The target is a phage virion morphogenesis protein from Verrucomicrobiota, possibly a single domain of it.

Target sequence: MSLRISNQLSPALRQLASAFADKTPILEAMGLQLVSLTKRSFSDASLRPSPWKPHKYNYGGHNLLRKSGALWQSIRITEVNGTFVRVGSDRKYAALQQFGGIIRPVNAKFLRFRIAGRLVMAKQVEIPPRPFFPFTAGGQMTQTAQDKIEKVGLAKVNAMMKQAGF

Starting minibinder, 77 residues: MTKDEFIDAVLKLENTDEVKILYVEDGRVYFSFKLDDDVLEFDILYDDDGSIPLFPKDESVSKEEVLIVLFFIVSHL

Structure prediction before any mutation:
């Protein structure tokens, strides 16, 4: 799964950045903040768009969804240019954790499987969402993340203006 | 789908990077699944009752791991 920030500059930030032909440094700074907020959501529930259902075992901090911390470690800027920045994870289960899922058999009437020694038979299975990217199921970034990313974008524009003598 | 069609569909999962077929017997396919750096072992079988049984070899495989693998397998059948 990948989540993408592309041309999500606020009108005010876009106007300030219009003096620069190459907006890549601004978008990169915003992408790094999104990476930081996403990784911090594993330990800070206030950064999550919705609460996570508890696990049976407490994996601790960065390891919450996988013992190895592989999902947490995979979160990075995947693409950045003068037009957009994209942040995401290359773990094939990332979207399933973010949005949850429903497992329905295609060519059978039931699913039958064993979890912790117990046999389960069901027409479908729901996997609860444990969203770690600061986006709602409708694709809207949380207000907290928007505010924090905007602040970083503005700080970067100001630094670039100072370096250029504005 | 027939028993033979089921077996063929499961065997084609080896075209993915995640699945390695270990062996097949009597409507049952034993396979390994690579999840991050872990290798988890499962079997899956064709059953006349209209179910698709998926069983981890080791009960230490967590609920979350079983469901991730189940989602992957069902999505590719």
């Amino acid at each position: 799964m990948s989540l993408r920030i592309s041309n999500q500059l606020s009108p005010a930030l876009r106007q300030l950045a219009s003096a620069f032909a190459d907006k890549t440094p601004i978008l990169e700074a915003m992408g790094l903040q999104l990476v930081s907020l996403t990784k911090r959501s594993f330990s800070d529930a206030s950064l999550r768009p919705s609460p996570w259902k508890p696990h049976k075992y407490n994996y601790g901090g960065h390891n919450l969804l996988r013992k190895s911390g592989a999902l947490w470690q995979s979160i990075r800027i995947t693409e950045v240019n003068g037009t957009f920045v994209r942040v995401g994870s290359d773990r094939k289960y990332a979207a399933l954790q973010q949005f949850g899922g429903i497992i329905r058999p295609v060519n059978a009437k039931f699913l039958r499987f064993r979890i912790a020694g117990r046999l389960v038979m069901a027409k479908q299975v729901e996997i609860p969402p444990r969203p770690f990217f600061p986006f709602t199921a409708g694709g809207q970034m949380t207000q907290t993340a928007q505010d924090k990313i905007e602040k970083v974008g503005l700080a970067k524009v100001n630094a670039m203006m100072k370096q250029a003598g504005f | 789908m027939t028993k033979d069609e089921f077996i063929d569909a499961v065997l084609k999962l080896e075209n993915t990077d995640e699945v390695k077929i270990l062996y097949v017997e009597d409507g049952r396919v034993y396979f390994s699944f690579k999840l991050d750096d872990d290798v988890l072992e499962f079997d899956i079988l064709y059953d006349d009752d209209g179910s698709i049984p998926l069983f981890p070899k080791d009960e230490s495989v967590s609920k979350e791991e079983v469901l991730i693998v189940l989602f992957f397998i069902v999505s590719h059948l």

The site combines a strand around target Phe110 to Arg114, a hydrophobic patch including Ile103, Phe113 and Ile115, and a basic region where Arg66, Arg91 and Lys92 lie near Tyr93. The binder pairs its fourth strand with that target strand and lays its second helix across the patch.

All structures and effects here come from computation, not measurement. Each variant is built on the best design so far, called the reference, and compared with it. Swaps always refer to binder residues.

## Variant 1: the fourth strand

Carrying Phe55His, the binder is predicted to bind worse than the reference, the starting design, and the swap is dropped. Binder Phe55 rests against target Phe113, Arg114 and Leu119. The variant yields no reliable pose, so we can only infer that a smaller, more polar ring suits this largely nonpolar spot poorly.

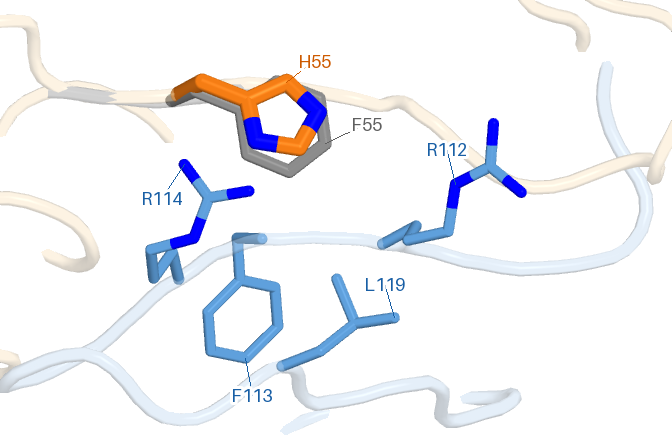
Phe55His, overlaid on the earlier pose, beside target Arg112, Phe113, Arg114 and Leu119, with the old side chain gray, the new one orange and target residues blue. Only one of the repeated predictions is pictured each time, with dashes for its possible hydrogen bonds; the discussion ignores those that don't recur across predictions.

## Variant 2: the second helix

The verdict on Glu65Asp is improved predicted binding, and it becomes the reference. Both acids form a salt bridge with target Arg66. Elsewhere, binder Tyr46 gains a hydrogen bond to the backbone of target Asn107, and binder Glu59 pairs with target Arg114. The shorter acid may let the binder settle differently.

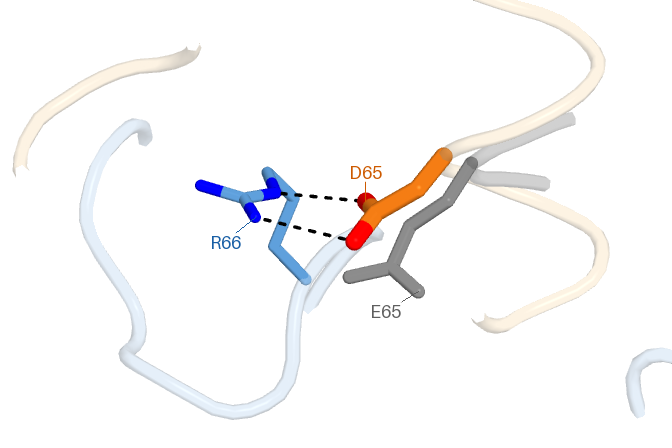
Glu65Asp beside target Arg66.

## Variant 3: a loop and the helix

The Glu18Asp/Leu70Ile variant looks, in the model, neither better nor worse than the reference, which stays. Binder Asp18 keeps the salt bridge to target Lys92. Binder Ile70 still touches target Ile103 and Phe113 but leaves Leu111. Together, these swaps preserve charge and hydrophobicity, which probably explains the tolerance.

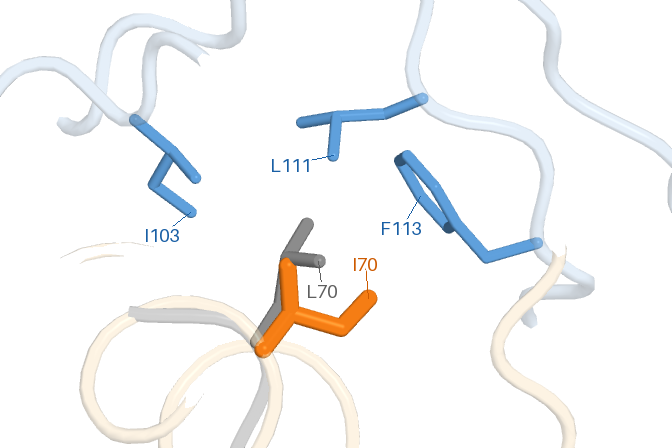
Leu70Ile with target Ile103, Leu111 and Phe113.

## Variant 4: positions 18 and 66

The Glu18Tyr/Val66Asp change hurts predicted binding badly and is discarded. In the reference, binder Glu18 pairs with target Lys92 and binder Val66 sits against target Ile115; the variant cannot be placed with confidence. Removing a salt bridge and putting charge against a hydrophobic surface are both plausible costs, and they cannot be separated here.

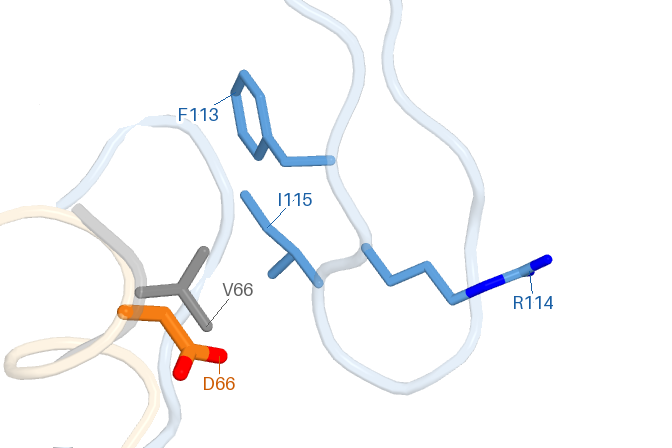
Val66Asp near target Phe113, Arg114 and Ile115.

## Variant 5: along the helix

The Lys63Glu/Phe71His variant is expected to bind more avidly than the reference and replaces it. Like the lysine, binder Glu63 touches target Ile115, but it adds contact with His62 and a hydrogen bond to the Ala116 backbone. Binder His71 keeps the phenylalanine's contacts with target Leu96 and Ile103. An acid may suit this basic site better, though neither swap is tested alone.

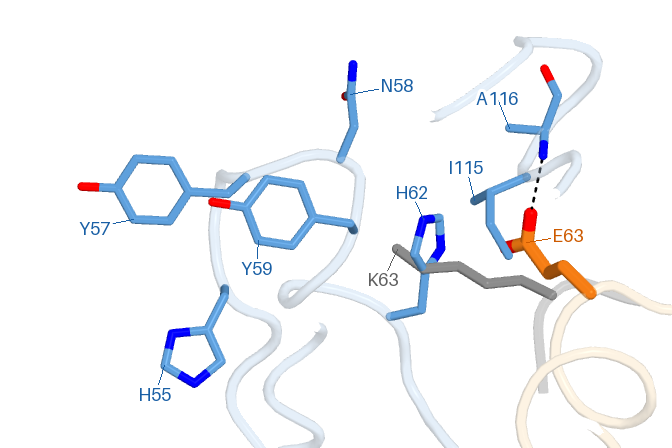
Lys63Glu among target His55, Tyr57, Asn58, Tyr59, His62, Ile115 and Ala116.

## Variant 6: position 65

Carrying Asp65Trp, the binder is modelled as binding worse than the reference, so Asp65 stays. The tryptophan trades the salt bridge with target Arg66 for packing against target Leu64, and binder Leu35 and Asp36 also lose Arg66. A bulky neutral ring seems a poor substitute for an acid here.

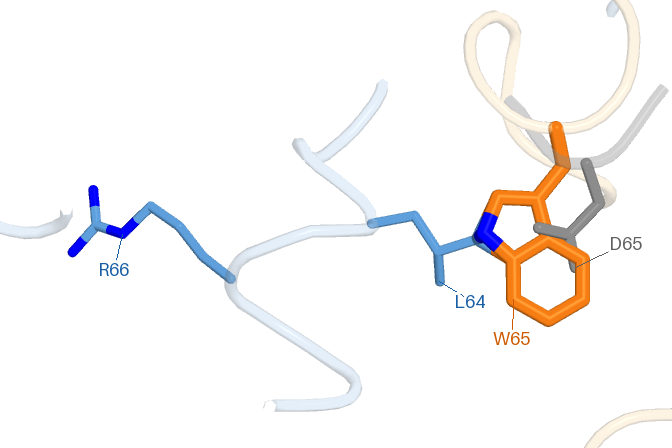
Asp65Trp with target Leu64 and Arg66.

## Variant 7: position 64

The verdict on Glu64Arg is essentially unchanged predicted binding, and the reference stands. The side chain moves from target Leu65 to Tyr93. Binder Leu35 and Asp36 again lose target Arg66, while binder Asp17 gains a salt bridge to target Lys92 and binder Glu63 bonds to the target Lys56 backbone. These gains and losses may cancel.

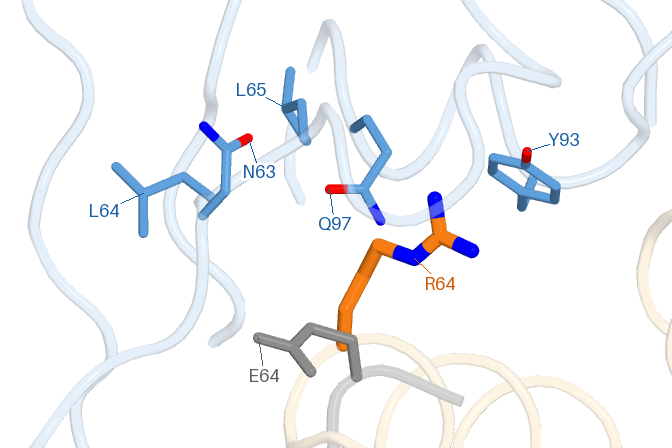
Glu64Arg near target Asn63, Leu64, Leu65, Tyr93 and Gln97.

## Variant 8: the strand pairing

The Ser51Trp variant looks like a weaker binder than the reference in the prediction and is set aside. Binder Ser51 touches target Phe110 and hydrogen-bonds to Arg112; tryptophan instead lies against Arg112 and Met121. The backbone bond from binder Gly50 to target Lys109 disappears, suggesting that the large ring disturbs this end of the strand pairing.

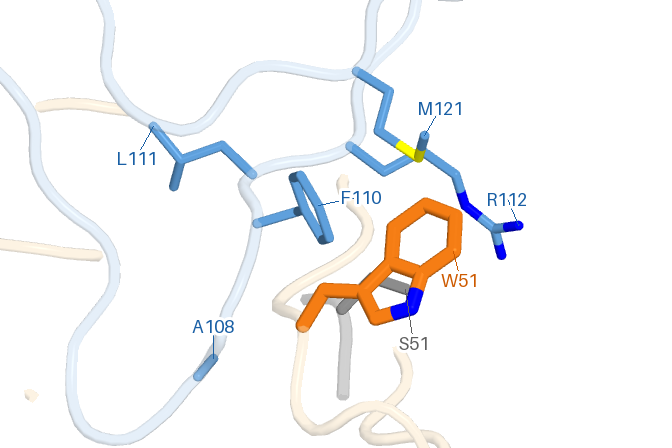
Ser51Trp with target Ala108, Phe110, Leu111, Arg112 and Met121.

## Variant 9: mid-helix

The Ile68Lys change hurts predicted binding and is not kept. Binder Ile68 nestles against target Arg66 and Tyr93, whereas lysine retains only Tyr93, and binder Leu35 loses Arg66 too. A positive charge is probably unwelcome beside that arginine.

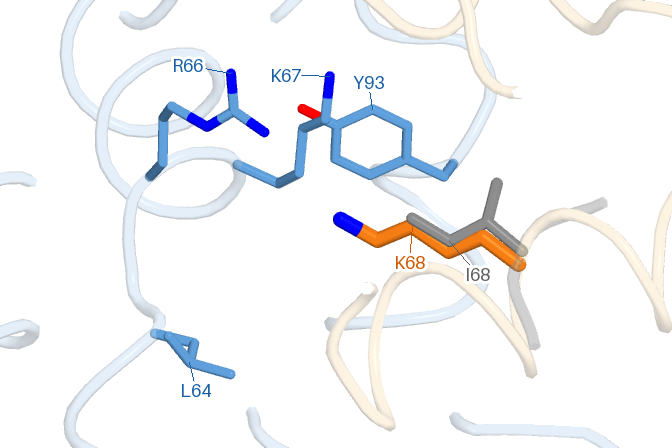
Ile68Lys near target Leu64, Arg66, Lys67 and Tyr93.

## Variant 10: the loop after strand 2

The Asp36Thr variant is expected to bind far less avidly than the reference, so Asp36 remains. This aspartate forms salt bridges with target Arg66 and Arg91, hydrogen-bonds to Tyr93 and touches Ala70. Threonine keeps only Ala70, and binder Leu35 and Asp38 also lose Arg66. The carboxylate appears to organize this whole polar cluster.

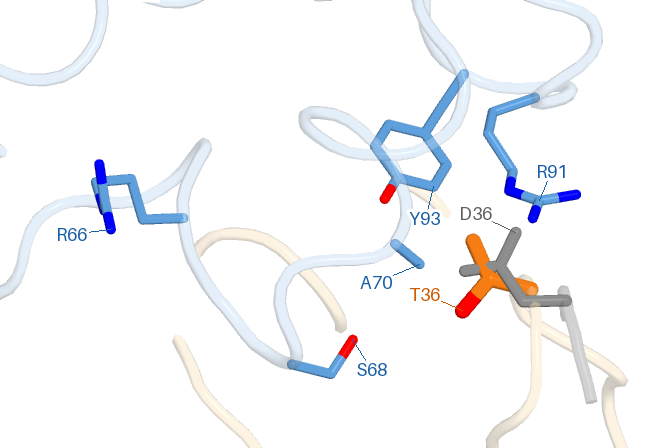
Asp36Thr with target Arg66, Ser68, Ala70, Arg91 and Tyr93.

## Variant 11: the third strand

Carrying Asp47Glu, the binder is computed to bind worse than the reference, and the swap is dropped. Either acid forms a salt bridge with target Arg112, so the contacts do not explain the decline.

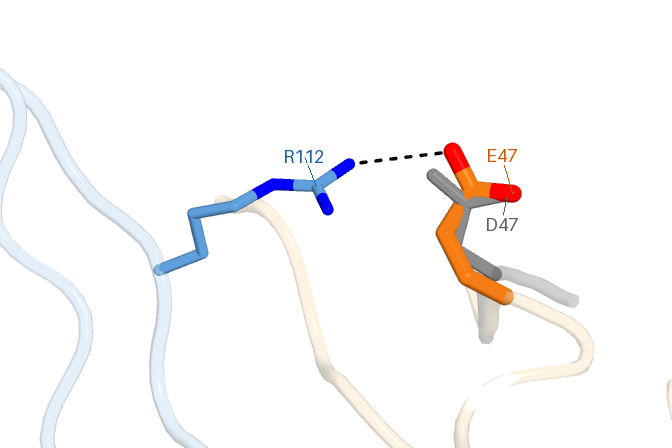
Asp47Glu beside target Arg112.

## Variant 12: position 53

The verdict on Pro53Asp is improved predicted binding, making it the new reference. Proline only leans on target Arg112; aspartate keeps that contact and adds a salt bridge. Nearby, binder Asp49 gains contact with target Phe110, and binder Ile52 with target Leu111. The added charge pairing probably helps, perhaps along with a snugger strand.

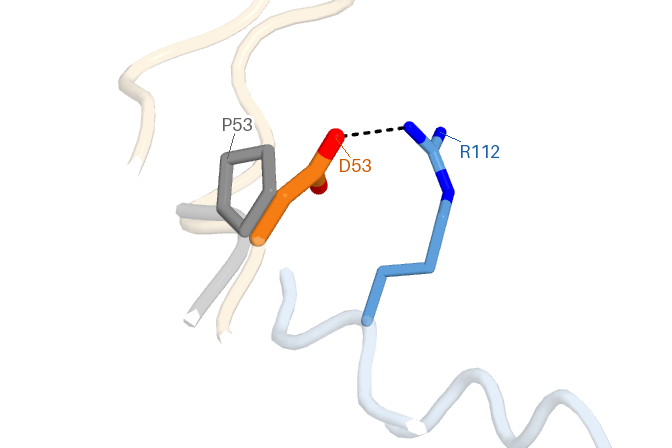
Pro53Asp beside target Arg112.

## Variant 13: positions 64 and 74

The Glu64Asp/Val74Ala variant looks like a poorer predicted binder than the reference and is not adopted. Binder Asp64 keeps the glutamate's hydrogen bond to target His55 and its contact with Leu65, but no longer packs against His55 or Leu64. Binder Ala74 only grazes target Ile103, which valine rests against. Either shortening could be responsible.

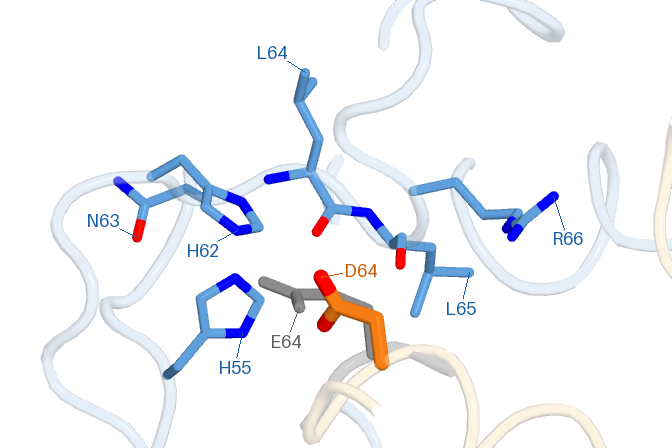
Glu64Asp among target His55, His62, Asn63, Leu64, Leu65 and Arg66.

## Variant 14: the helix's nonpolar face

The Leu67Ile/Leu70Tyr change hurts predicted binding severely and is discarded. Binder Ile67 loses the leucine's contacts with target Tyr57, Phe113 and Ile115, keeping Ile127 and adding Val125. Binder Tyr70 touches the same target residues as before: Ile103, Leu111 and Phe113. Distant contacts with target Lys92 and Arg66 also break, so altered branching, extra bulk or both may displace the binder.

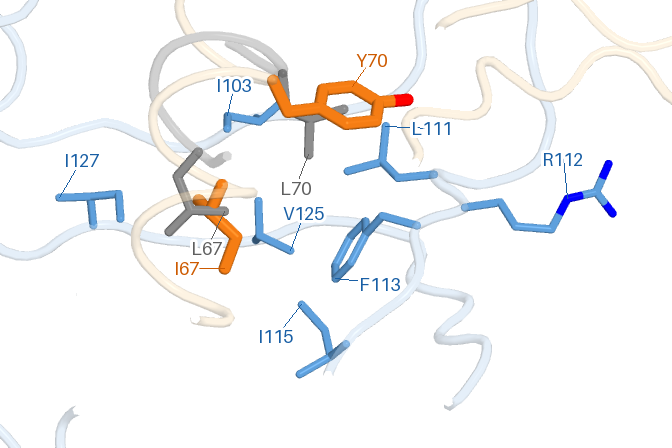
Leu67Ile/Leu70Tyr with target Ile103, Leu111, Arg112, Phe113, Ile115, Val125 and Ile127.

## Variant 15: a loop and the fourth strand

The Asp36Gly/Ile52Leu variant is predicted to bind less avidly than the reference, which is retained. Binder Gly36 gives up the aspartate's salt bridges and hydrogen bond, scarcely reaching target Ala70 and Arg91. Binder Leu52 preserves the backbone pairing but loses target Ala108. The missing carboxylate is the likelier cause, given Asp36Thr, though Ile52Leu is not tested alone.

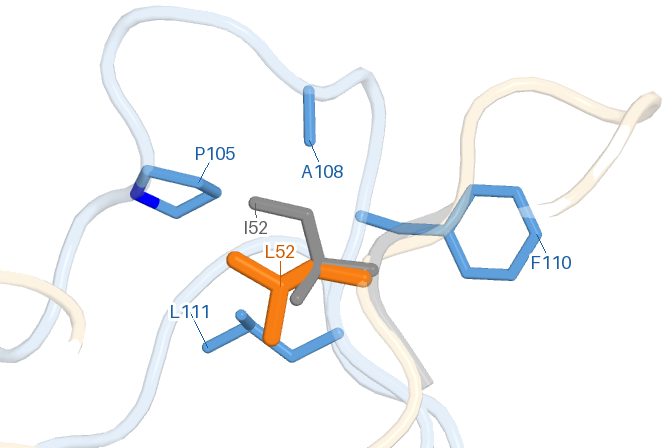
Ile52Leu with target Pro105, Ala108, Phe110 and Leu111.

## What the target wants

The best design is variant 12, carrying Pro53Asp/Lys63Glu/Glu65Asp/Phe71His. Its modelled interface is confident, and it is predicted to bind far better than the start.

Final sequence: MTKDEFIDAVLKLENTDEVKILYVEDGRVYFSFKLDDDVLEFDILYDDDGSIDLFPKDESVSEEDVLIVLHFIVSHL

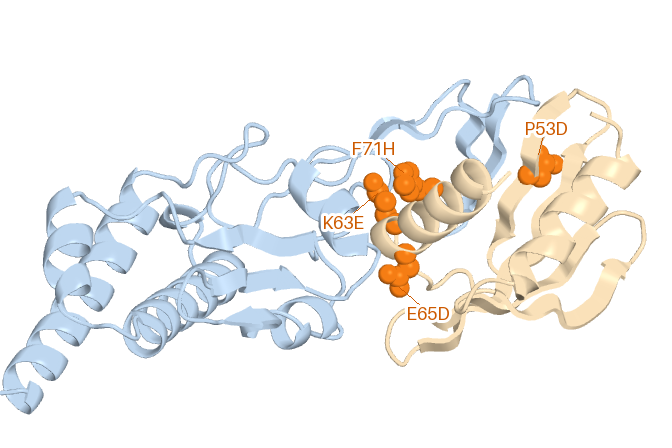
The final complex, with the target pale blue, the binder pale orange and side chains that differ from the start shown as orange spheres.

The predictions favor acids facing the target's arginines. Binder Asp36, engaging target Arg66, Arg91 and Tyr93, is the clearest case, supported by Asp65 at Arg66. Binder Asp47 and Asp53 serve target Arg112. Length matters as well as charge: aspartate beats glutamate at binder positions 47 and 65.

They also favor an intact strand pairing along binder residues 50 to 54, with a small side chain at 51 and phenylalanine at 55. On the binder helix, Val66, Leu67, Leu70 and Val74 cover the hydrophobic patch and are best kept aliphatic and similar in size, although that evidence comes from paired swaps. Binder Glu63 and His71 are favored as a pair, and position 64 tolerates arginine.

The choices to avoid are a neutral residue at binder position 36, tryptophan at 51 or 65, histidine at 55, lysine at 68 and, less certainly, charge or extra bulk against the hydrophobic patch.